The target is ribosome-associated inhibitor A from Vibrio.

Target sequence: MRVNITGKNIEITSAIREHIESKFKKLEKWQVDIISCQTAFSEEPNKQMKFEASITVPKGKLVASATHEDLYAAVNEVEQKLERQLNKLRHKPEARRTDKPELAEETE

Starting antibody Fv, with its heavy chain (HC) and light chain (LC) each numbered sequentially: VH: QVQLVQSGAEVKKPGASVKVSCKAFGYNFLSRSIHWVRQAPGQGLEWVGWISIFIGKANYAQKFQGRVTMTRDTSISTAYMELSRLRSDDTAVYYCARSNGKNSALDIWGQGTMVTVSS VL: DIQMTQSPSSVSASVGDRVTIACRASESVDNWLNWYQQRPGKAPQLLIYAASKLQSGVPSRFSGSGSGTDFTLTINSLQPEDFATYYCQQAYGLTTTFGGGTKLEIK

The predicted pose of the binder on its target:
């Protein structure tokens, strides 16, 4: 899966890219076609890092965010949130037949 | 099971440097930042600085700018604090401590390393 | 840097007493305030985080309150193991600052 990664005022190192890509590869186990994956991270007040992700699937758009002192943990939390949303999407057959793409919540 | 184990006591002369190590056990070292806090004999706690382990970026208290360097080696799960141009008022117990990640609350502390600076 | 003032610097109390310790910040730290206990010869231990949240394993007789600049730690029904030094810590911004400490002694 190809993941677009944007860092606001922070250099995207190979270690950062590898961690994000490795974690997001786990989303493939849910057997949902992931059309695109956009991620961004930025510094927040109080020694915090915010990581945000948006994935586009046939039935809509799933979003998640998390804030931690370390980006490593923020990425892990966002991936877990997206897994829960993908799991819900797999167990919703009626919505898949009739719905327009659904936007998921973007909040922390 | 989760613990931080520090290097042993050091005796130094004024003007020297000291490097204290802090090895992490029982958790993913990359997932939490490490803070360094010192305590002179009979005195309170004084924050020295912190390092984001994954990114490797450190921030220091103003008092220590230019004299302290915080680093880590992720291959051996170890954080380091080096303090240079030591003087007698740097005599203290130096602690490393792990952040809880969301509140900068220090939930696991090392046993402390006594650094004595005397002529 | 944000300055943290603890009061009192020491307090004498008896087992079973209720004790309140104050911590004041020189500017707002919202709820970015943590409390620690340090027994003699030991490393500090986290008691309270985010002003009022109890750390796992800490007895419920400990509680924290406040936001902004004024914070309190309350110990209800003191036990023998509670005689120690207590520190507040602000964690707002890129740096952090500890209060000067409050030594709780047996009366």
């Amino acid at each position: 899966m190809r993941v677009n990664i944007t860092g606001k005022n922070i250099e995207i190192t190979s270690a950062i890219r590898e961690h994000i890509e490795s974690k997001f590869k786990k989303l493939e186990k849910w057997q949902v076609d992931i059309i695109s994956c956009q991620t961004a991270f930025s510094e927040e007040p109080n020694k915090q890092m915010k990581f945000e992700a948006s994935i586009t699937v046939p039935k809509g758009k799933l979003v998640a965010s998390a804030t931690h002192e370390d980006l490593y943990a923020a990425v892990n939390e966002v991936e877990q949130k997206l897994e829960r949303q993908l799991n819900k999407l797999r167990h919703k057959p009626e919505a898949r037949r009739t719905d327009k793409p659904e936007l998921a919540e973007e909040t922390e | 099971q989760v613990q931080l184990v520090q290097s042993g006591a050091e005796v130094k002369k004024p003007g020297a440097s000291v490097k204290v190590s802090c090895k992490a056990f029982g958790y993913n070292f990359l997932s939490r930042s490490i803070h360094w806090v010192r305590q002179a004999p009979g005195q309170g706690l004084e924050w020295v600085g912190w390092i984001s382990i994954f990114i490797g970026k450190a921030n220091y208290a103003q008092k220590f700018q230019g004299r302290v360097t915080m680093t880590r080696d992720t291959s051996i799960s170890t954080a380091y604090m080096e303090l240079s141009r030591l003087r007698s008022d740097d005599t203290a117990v130096y602690y490393c401590a792990r952040s809880n990640g969301k509140n900068s609350a220090l939930d696991i502390w090392g046993q402390g390393t006594m650094v004595t600076v005397s002529s | 840097d944000i300055q943290m003032t603890q009061s009192p610097s020491s307090v004498s109390a008896s087992v079973g007493d209720r004790v309140t310790i104050a911590c004041r910040a020189s500017e707002s730290v919202d709820n970015w305030l943590n409390w620690y206990q340090q027994r003699p010869g030991k490393a500090p231990q986290l008691l309270i985080y985010a002003a009022s949240k109890l750390q796992s394993g800490v007895p419920s007789r400990f509680s924290g309150s406040g936001s902004g600049t004024d914070f309190t730690l309350t110990i209800n029904s003191l036990q023998p193991e509670d005689f120690a030094t207590y520190y507040c810590q602000q964690a707002y911004g890129l740096t952090t600052t500890f209060g000067g400490g409050t030594k709780l002694e047996i009366k």

Every structure and change in binding described here is a computational prediction, not a measurement.

In trial 1, HC Phe54Trp is predicted to be unfavorable for binding. This CDR-H2 phenylalanine rests against the target's helical residues Ala15, Ile16, His19 and Tyr72, while its backbone hydrogen-bonds to target Asp70. The tryptophan variant cannot be placed reliably, so its contacts are unknown, but the larger ring may not fit.

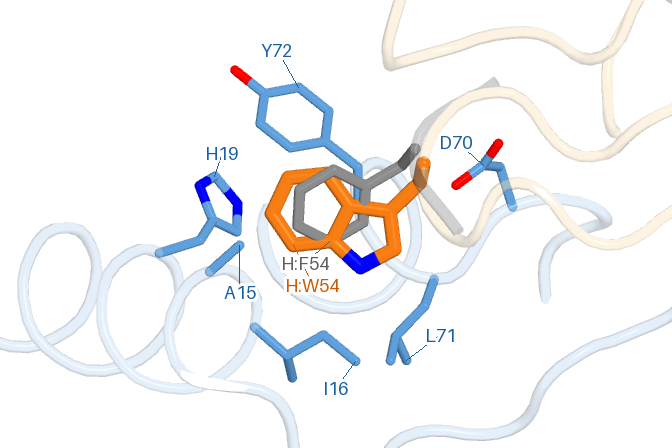
HC Phe54Trp, with the old side chain in gray, the new one in orange, and target Ala15, Ile16, His19, Asp70, Leu71 and Tyr72 in blue. Throughout, dashed lines are the polar contacts of just the one model drawn; the discussion ignores those that don't recur across predictions.

As for HC Trp50Glu in trial 2, the modelled antibody ends up binding far worse. The CDR-H2 tryptophan lies against target Lys47. Glutamate might seem a natural partner for lysine, but it gives up a broad packing surface and probably brings negative charge near target Glu69. No dependable bound structure emerges to check this explanation.

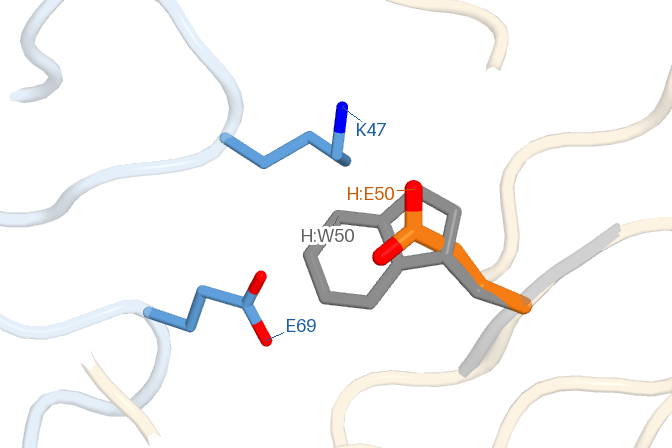
HC Trp50Glu overlaid on the parent's pose, with target Lys47 and Glu69.

Should the binder carry HC Phe54Val, as in trial 3, its affinity is expected to fall sharply. The variant's position on the target is uncertain. Valine is hydrophobic, but probably too short to span the helical surface that phenylalanine covers.

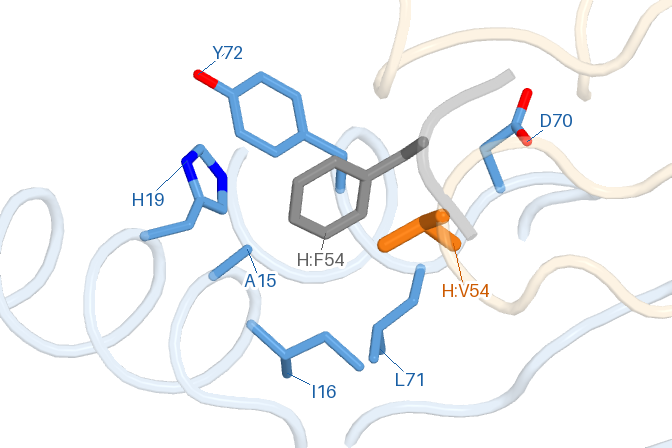
HC Phe54Val beside target Ala15, Ile16, His19 and Tyr72.

In trial 4, the HC Ser104Tyr change hurts predicted binding. This CDR-H3 serine hydrogen-bonds to target Glu69 through both side chain and backbone, whereas tyrosine merely leans on Gln48 and Glu69. HC Trp50 and LC Ala91 also lose their interactions with target Lys47, and LC Trp32 leaves Asn46, suggesting that the ring displaces this target loop.

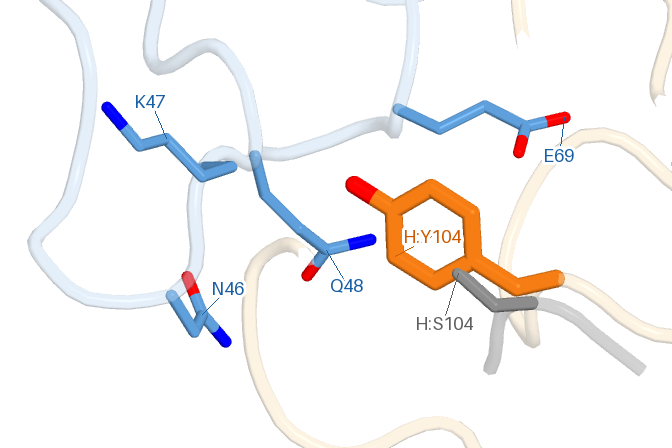
HC Ser104Tyr with target Asn46, Lys47, Gln48 and Glu69.

Under HC Lys102Asn in trial 5, computed affinity moves steeply downward. The CDR-H3 lysine lies along target His68 and forms a salt bridge with Glu77. Short, neutral asparagine cannot supply that charge pair, a plausible cause of the loss, although its own contacts are unresolved.

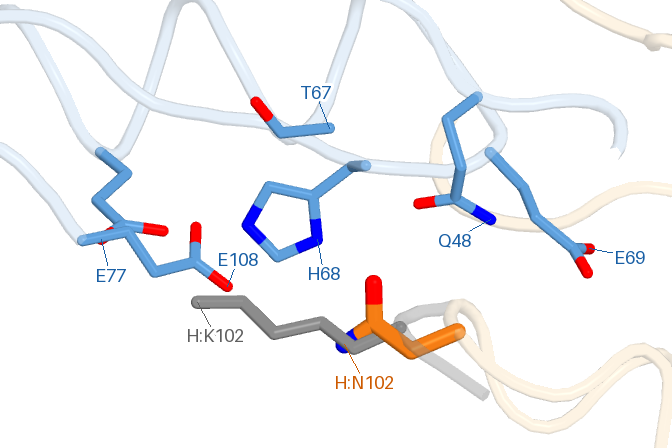
HC Lys102Asn with target Thr67, His68, Glu69 and Glu77.

In trial 6, HC Phe54Tyr is strongly unfavorable for predicted binding. Only a hydroxyl is added, yet the complex can no longer be modelled with confidence. The site around target Ile16 and Tyr72 may offer neither room nor a hydrogen-bond partner for a polar tip on the ring.

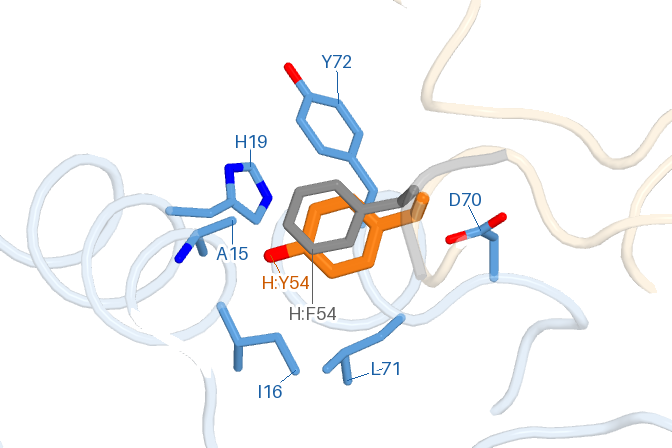
HC Phe54Tyr overlaid on the parent's pose, with target Ala15, Ile16, His19 and Tyr72.

As for LC Ala91Gly + Leu94Ile in trial 7, the antibody is predicted to bind worse. In CDR-L3, position 91 keeps its backbone hydrogen bond to target Lys47, and position 94 still only grazes that lysine. However, backbone bonds from LC Gly93 to target Asn46 and from LC Thr95 to Lys47 disappear, while HC Lys102 gains one to target Gln48. The loop may have shifted, but neither mutation can be blamed individually.

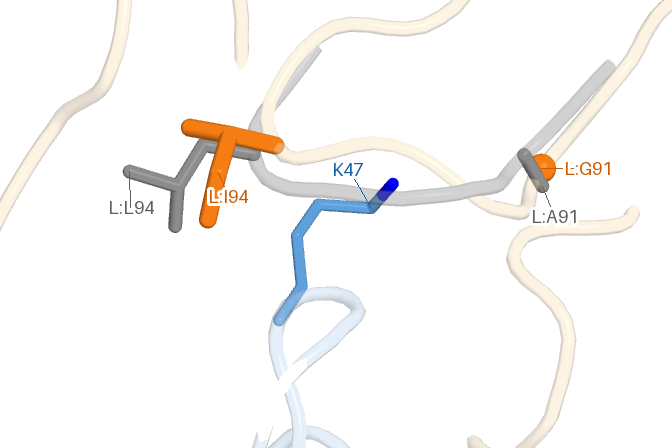
LC Ala91Gly + Leu94Ile with target Lys47.

Should the binder carry HC Ile53Tyr, as in trial 8, its modelled affinity will drop a long way. This CDR-H2 isoleucine uses its backbone to hydrogen-bond to target Asp70. The variant yields no trustworthy arrangement, but a bulky ring could distort the turn that also presents HC Phe54.

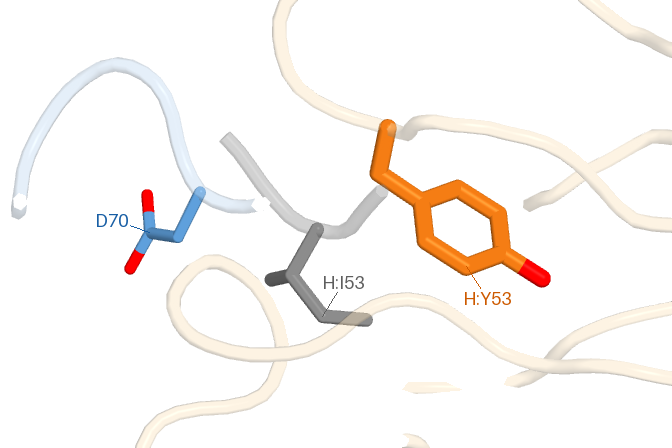
HC Ile53Tyr with target Asp70.

In trial 9, the HC Asn100Thr change helps predicted binding. The CDR-H3 asparagine has no persistent target contact, and threonine only brushes His68. The gains appear around target Glu69, which acquires a hydrogen bond from HC His35 and packing from HC Ser33 and HC Trp50. The branched threonine may therefore act indirectly, by shaping the loop. This variant becomes the parent sequence.

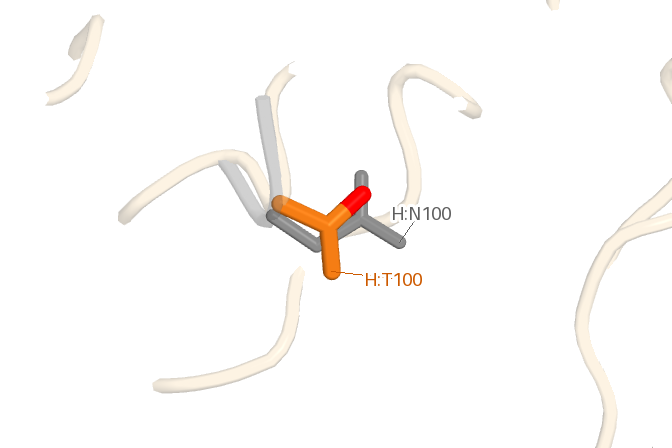
HC Asn100Thr, with no target residue near enough to be drawn.

In trial 10, LC Ala91Ser is roughly neutral for computed binding. Serine preserves the backbone hydrogen bond to target Lys47, although the one from LC Thr95 is lost. A side chain close to alanine in size seems tolerable here. The parent sequence is unchanged.

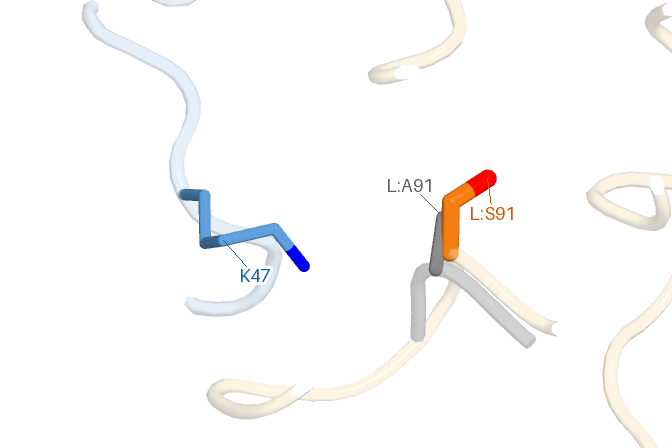
LC Ala91Ser with target Lys47.

As for HC Ile53Thr + Phe54Ser in trial 11, predicted binding ends up far worse. In the parent sequence, both backbones bond to target Asp70, and the ring's contacts now include target Leu71. The variant has no reliable binding geometry. Losing the ring is a likely cause given trial 3, but the two mutations are not separated.

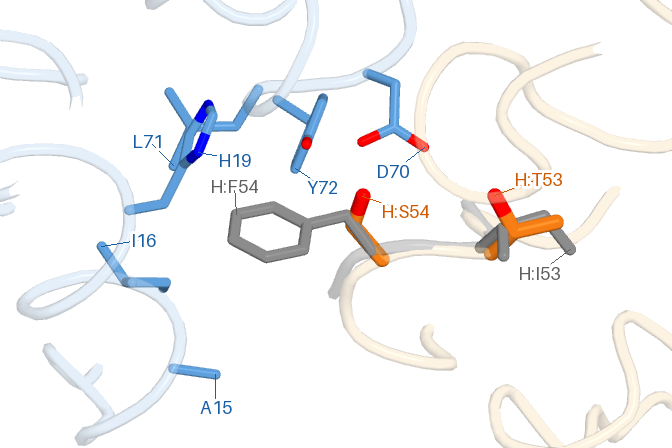
HC Ile53Thr + Phe54Ser overlaid on the parent's pose, with target Ile16, His19, Asp70, Leu71 and Tyr72.

Under LC Leu94Lys + Thr96Val in trial 12, predicted affinity moves upward. Both CDR-L3 positions only skim target Lys47, before and after, and the one gain is that HC Lys102 again lies against target His68. These contacts do not readily explain the improvement, and neither mutation can take sole credit. Both join the parent sequence.

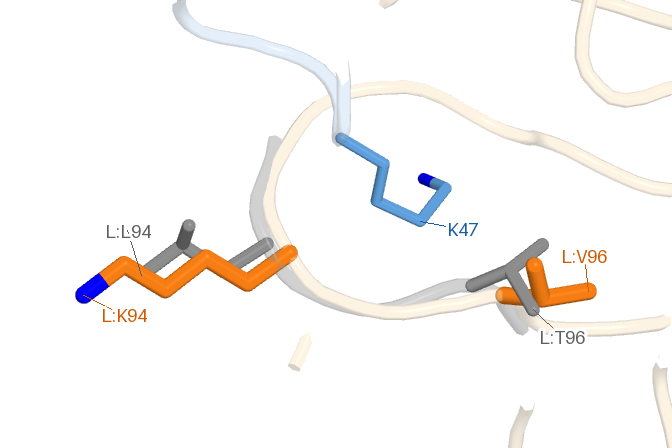
LC Leu94Lys + Thr96Val with target Lys47.

Should the binder carry HC Ile53Val, as in trial 13, its affinity is expected to hold about steady. The backbone hydrogen bond to target Asp70 fades to a marginal contact, but valine, branched and hydrophobic like isoleucine, probably supports a similar loop shape. The parent sequence keeps isoleucine.

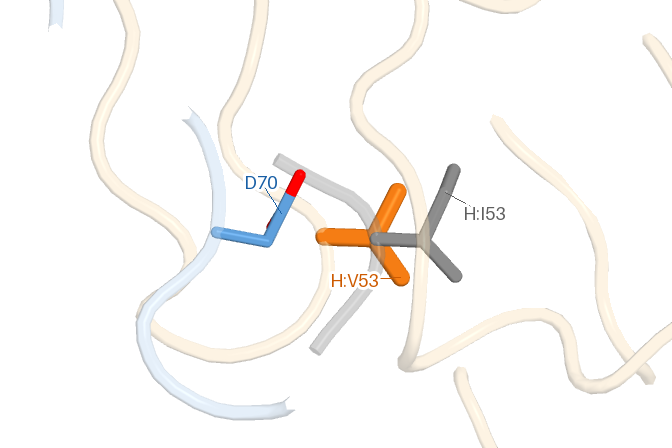
HC Ile53Val with target Asp70.

In trial 14, the HC Ser33Phe change badly hurts modelled binding. This CDR-H1 serine sits against target Glu69 and hydrogen-bonds to it. Phenylalanine presses on Glu69 and Asp70 but offers their carboxylates no donor. HC His35 and HC Trp50 also lose their hold on Glu69, and HC Ser52 its bond to Asp70, which suggests that the ring crowds a polar network.

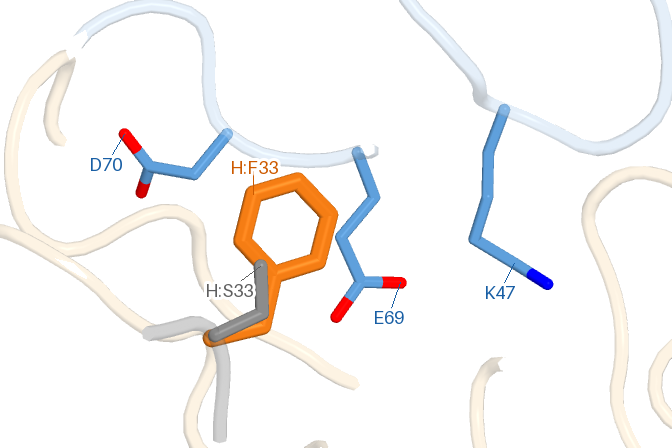
HC Ser33Phe with target Lys47, Glu69 and Asp70.

Under LC Ala91Asp in trial 15, computed affinity moves downward. Aspartate forms no lasting salt bridge with target Lys47, and the backbone bond to that lysine goes too. The heavy chain's contacts rearrange: among other changes, HC Ser33 and HC Gly101 gain hydrogen bonds to target Asp70 while HC Ile53 loses its own. The charged group may fit poorly enough to shift the antibody on the target.

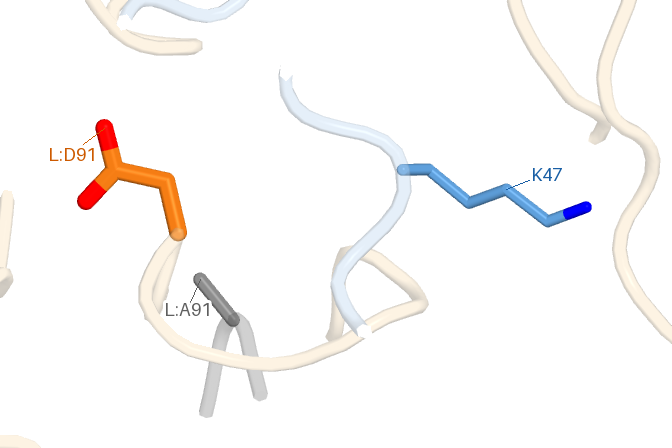
LC Ala91Asp with target Lys47.

In trial 16, HC Ser52Arg is predicted to be favorable for binding. The CDR-H2 serine hydrogen-bonds to target Asp70, whereas arginine stretches along Met49, Glu69 and Asp70 and forms a salt bridge with Glu43. HC Ile55 gains a backbone bond to Asp70, although Glu69 loses its packing with HC Ser33 and its bond to HC His35. A long, positive side chain appears to suit this acidic patch well enough to outweigh those losses, and the mutation is kept.

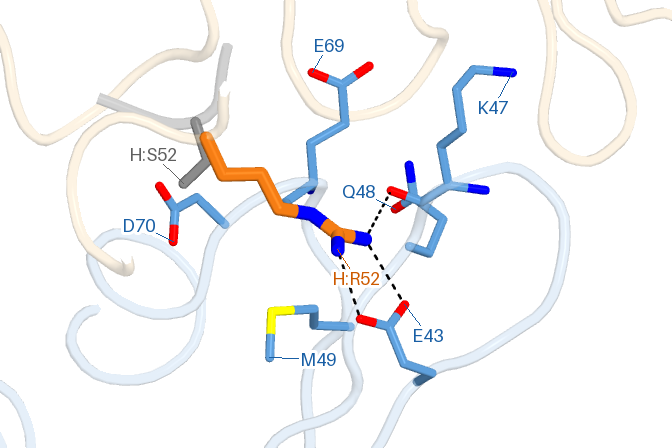
HC Ser52Arg with target Glu43, Met49, Glu69 and Asp70.

The best design overall combines HC Ser52Arg + Asn100Thr with LC Leu94Lys + Thr96Val. Its interface is modelled with confidence, and it is predicted to bind far better than the starting antibody.

Final design: VH: QVQLVQSGAEVKKPGASVKVSCKAFGYNFLSRSIHWVRQAPGQGLEWVGWIRIFIGKANYAQKFQGRVTMTRDTSISTAYMELSRLRSDDTAVYYCARSTGKNSALDIWGQGTMVTVSS VL: DIQMTQSPSSVSASVGDRVTIACRASESVDNWLNWYQQRPGKAPQLLIYAASKLQSGVPSRFSGSGSGTDFTLTINSLQPEDFATYYCQQAYGKTVTFGGGTKLEIK

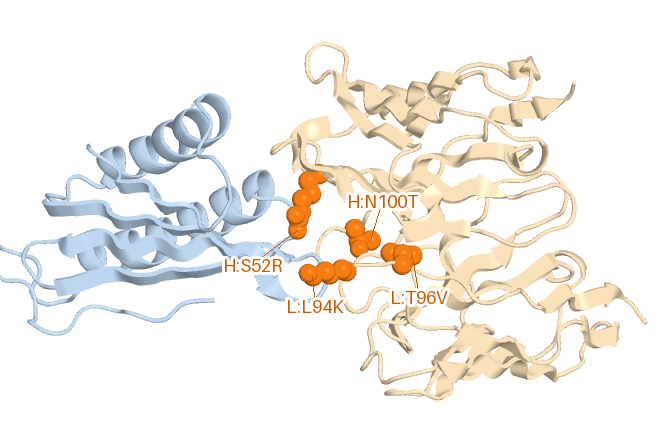
The whole final complex, with the target in pale blue, the binder in pale orange, and side chains that differ from the start as orange spheres.

Against this target, the predictions favor a closely fitted hydrophobic anchor beside a polar network. The anchor is phenylalanine at HC 54, against target Ala15, Ile16, His19, Leu71 and Tyr72, with isoleucine or valine next to it at HC 53. The network centers on target Glu69, held by small hydrogen-bonding serines at HC 33, 99 and 104 and flanked by HC Trp50. Positive side chains are favored where they reach target carboxylates: HC Arg52 and HC Lys57 for Glu43, and HC Lys102 for Glu77.

Target Asn46 and Lys47 are held largely by the CDR-L3 backbone and nearby aromatic rings, with alanine or serine suiting LC 91. Residues with little direct contact matter too, as the predictions prefer HC Thr100 and the pair LC Lys94 and LC Val96. They disfavor replacing HC Phe54 even with another aromatic, removing the charge at HC 102, putting large rings at HC 33, 53 or 104, and offering target Lys47 an acidic partner at HC 50 or LC 91.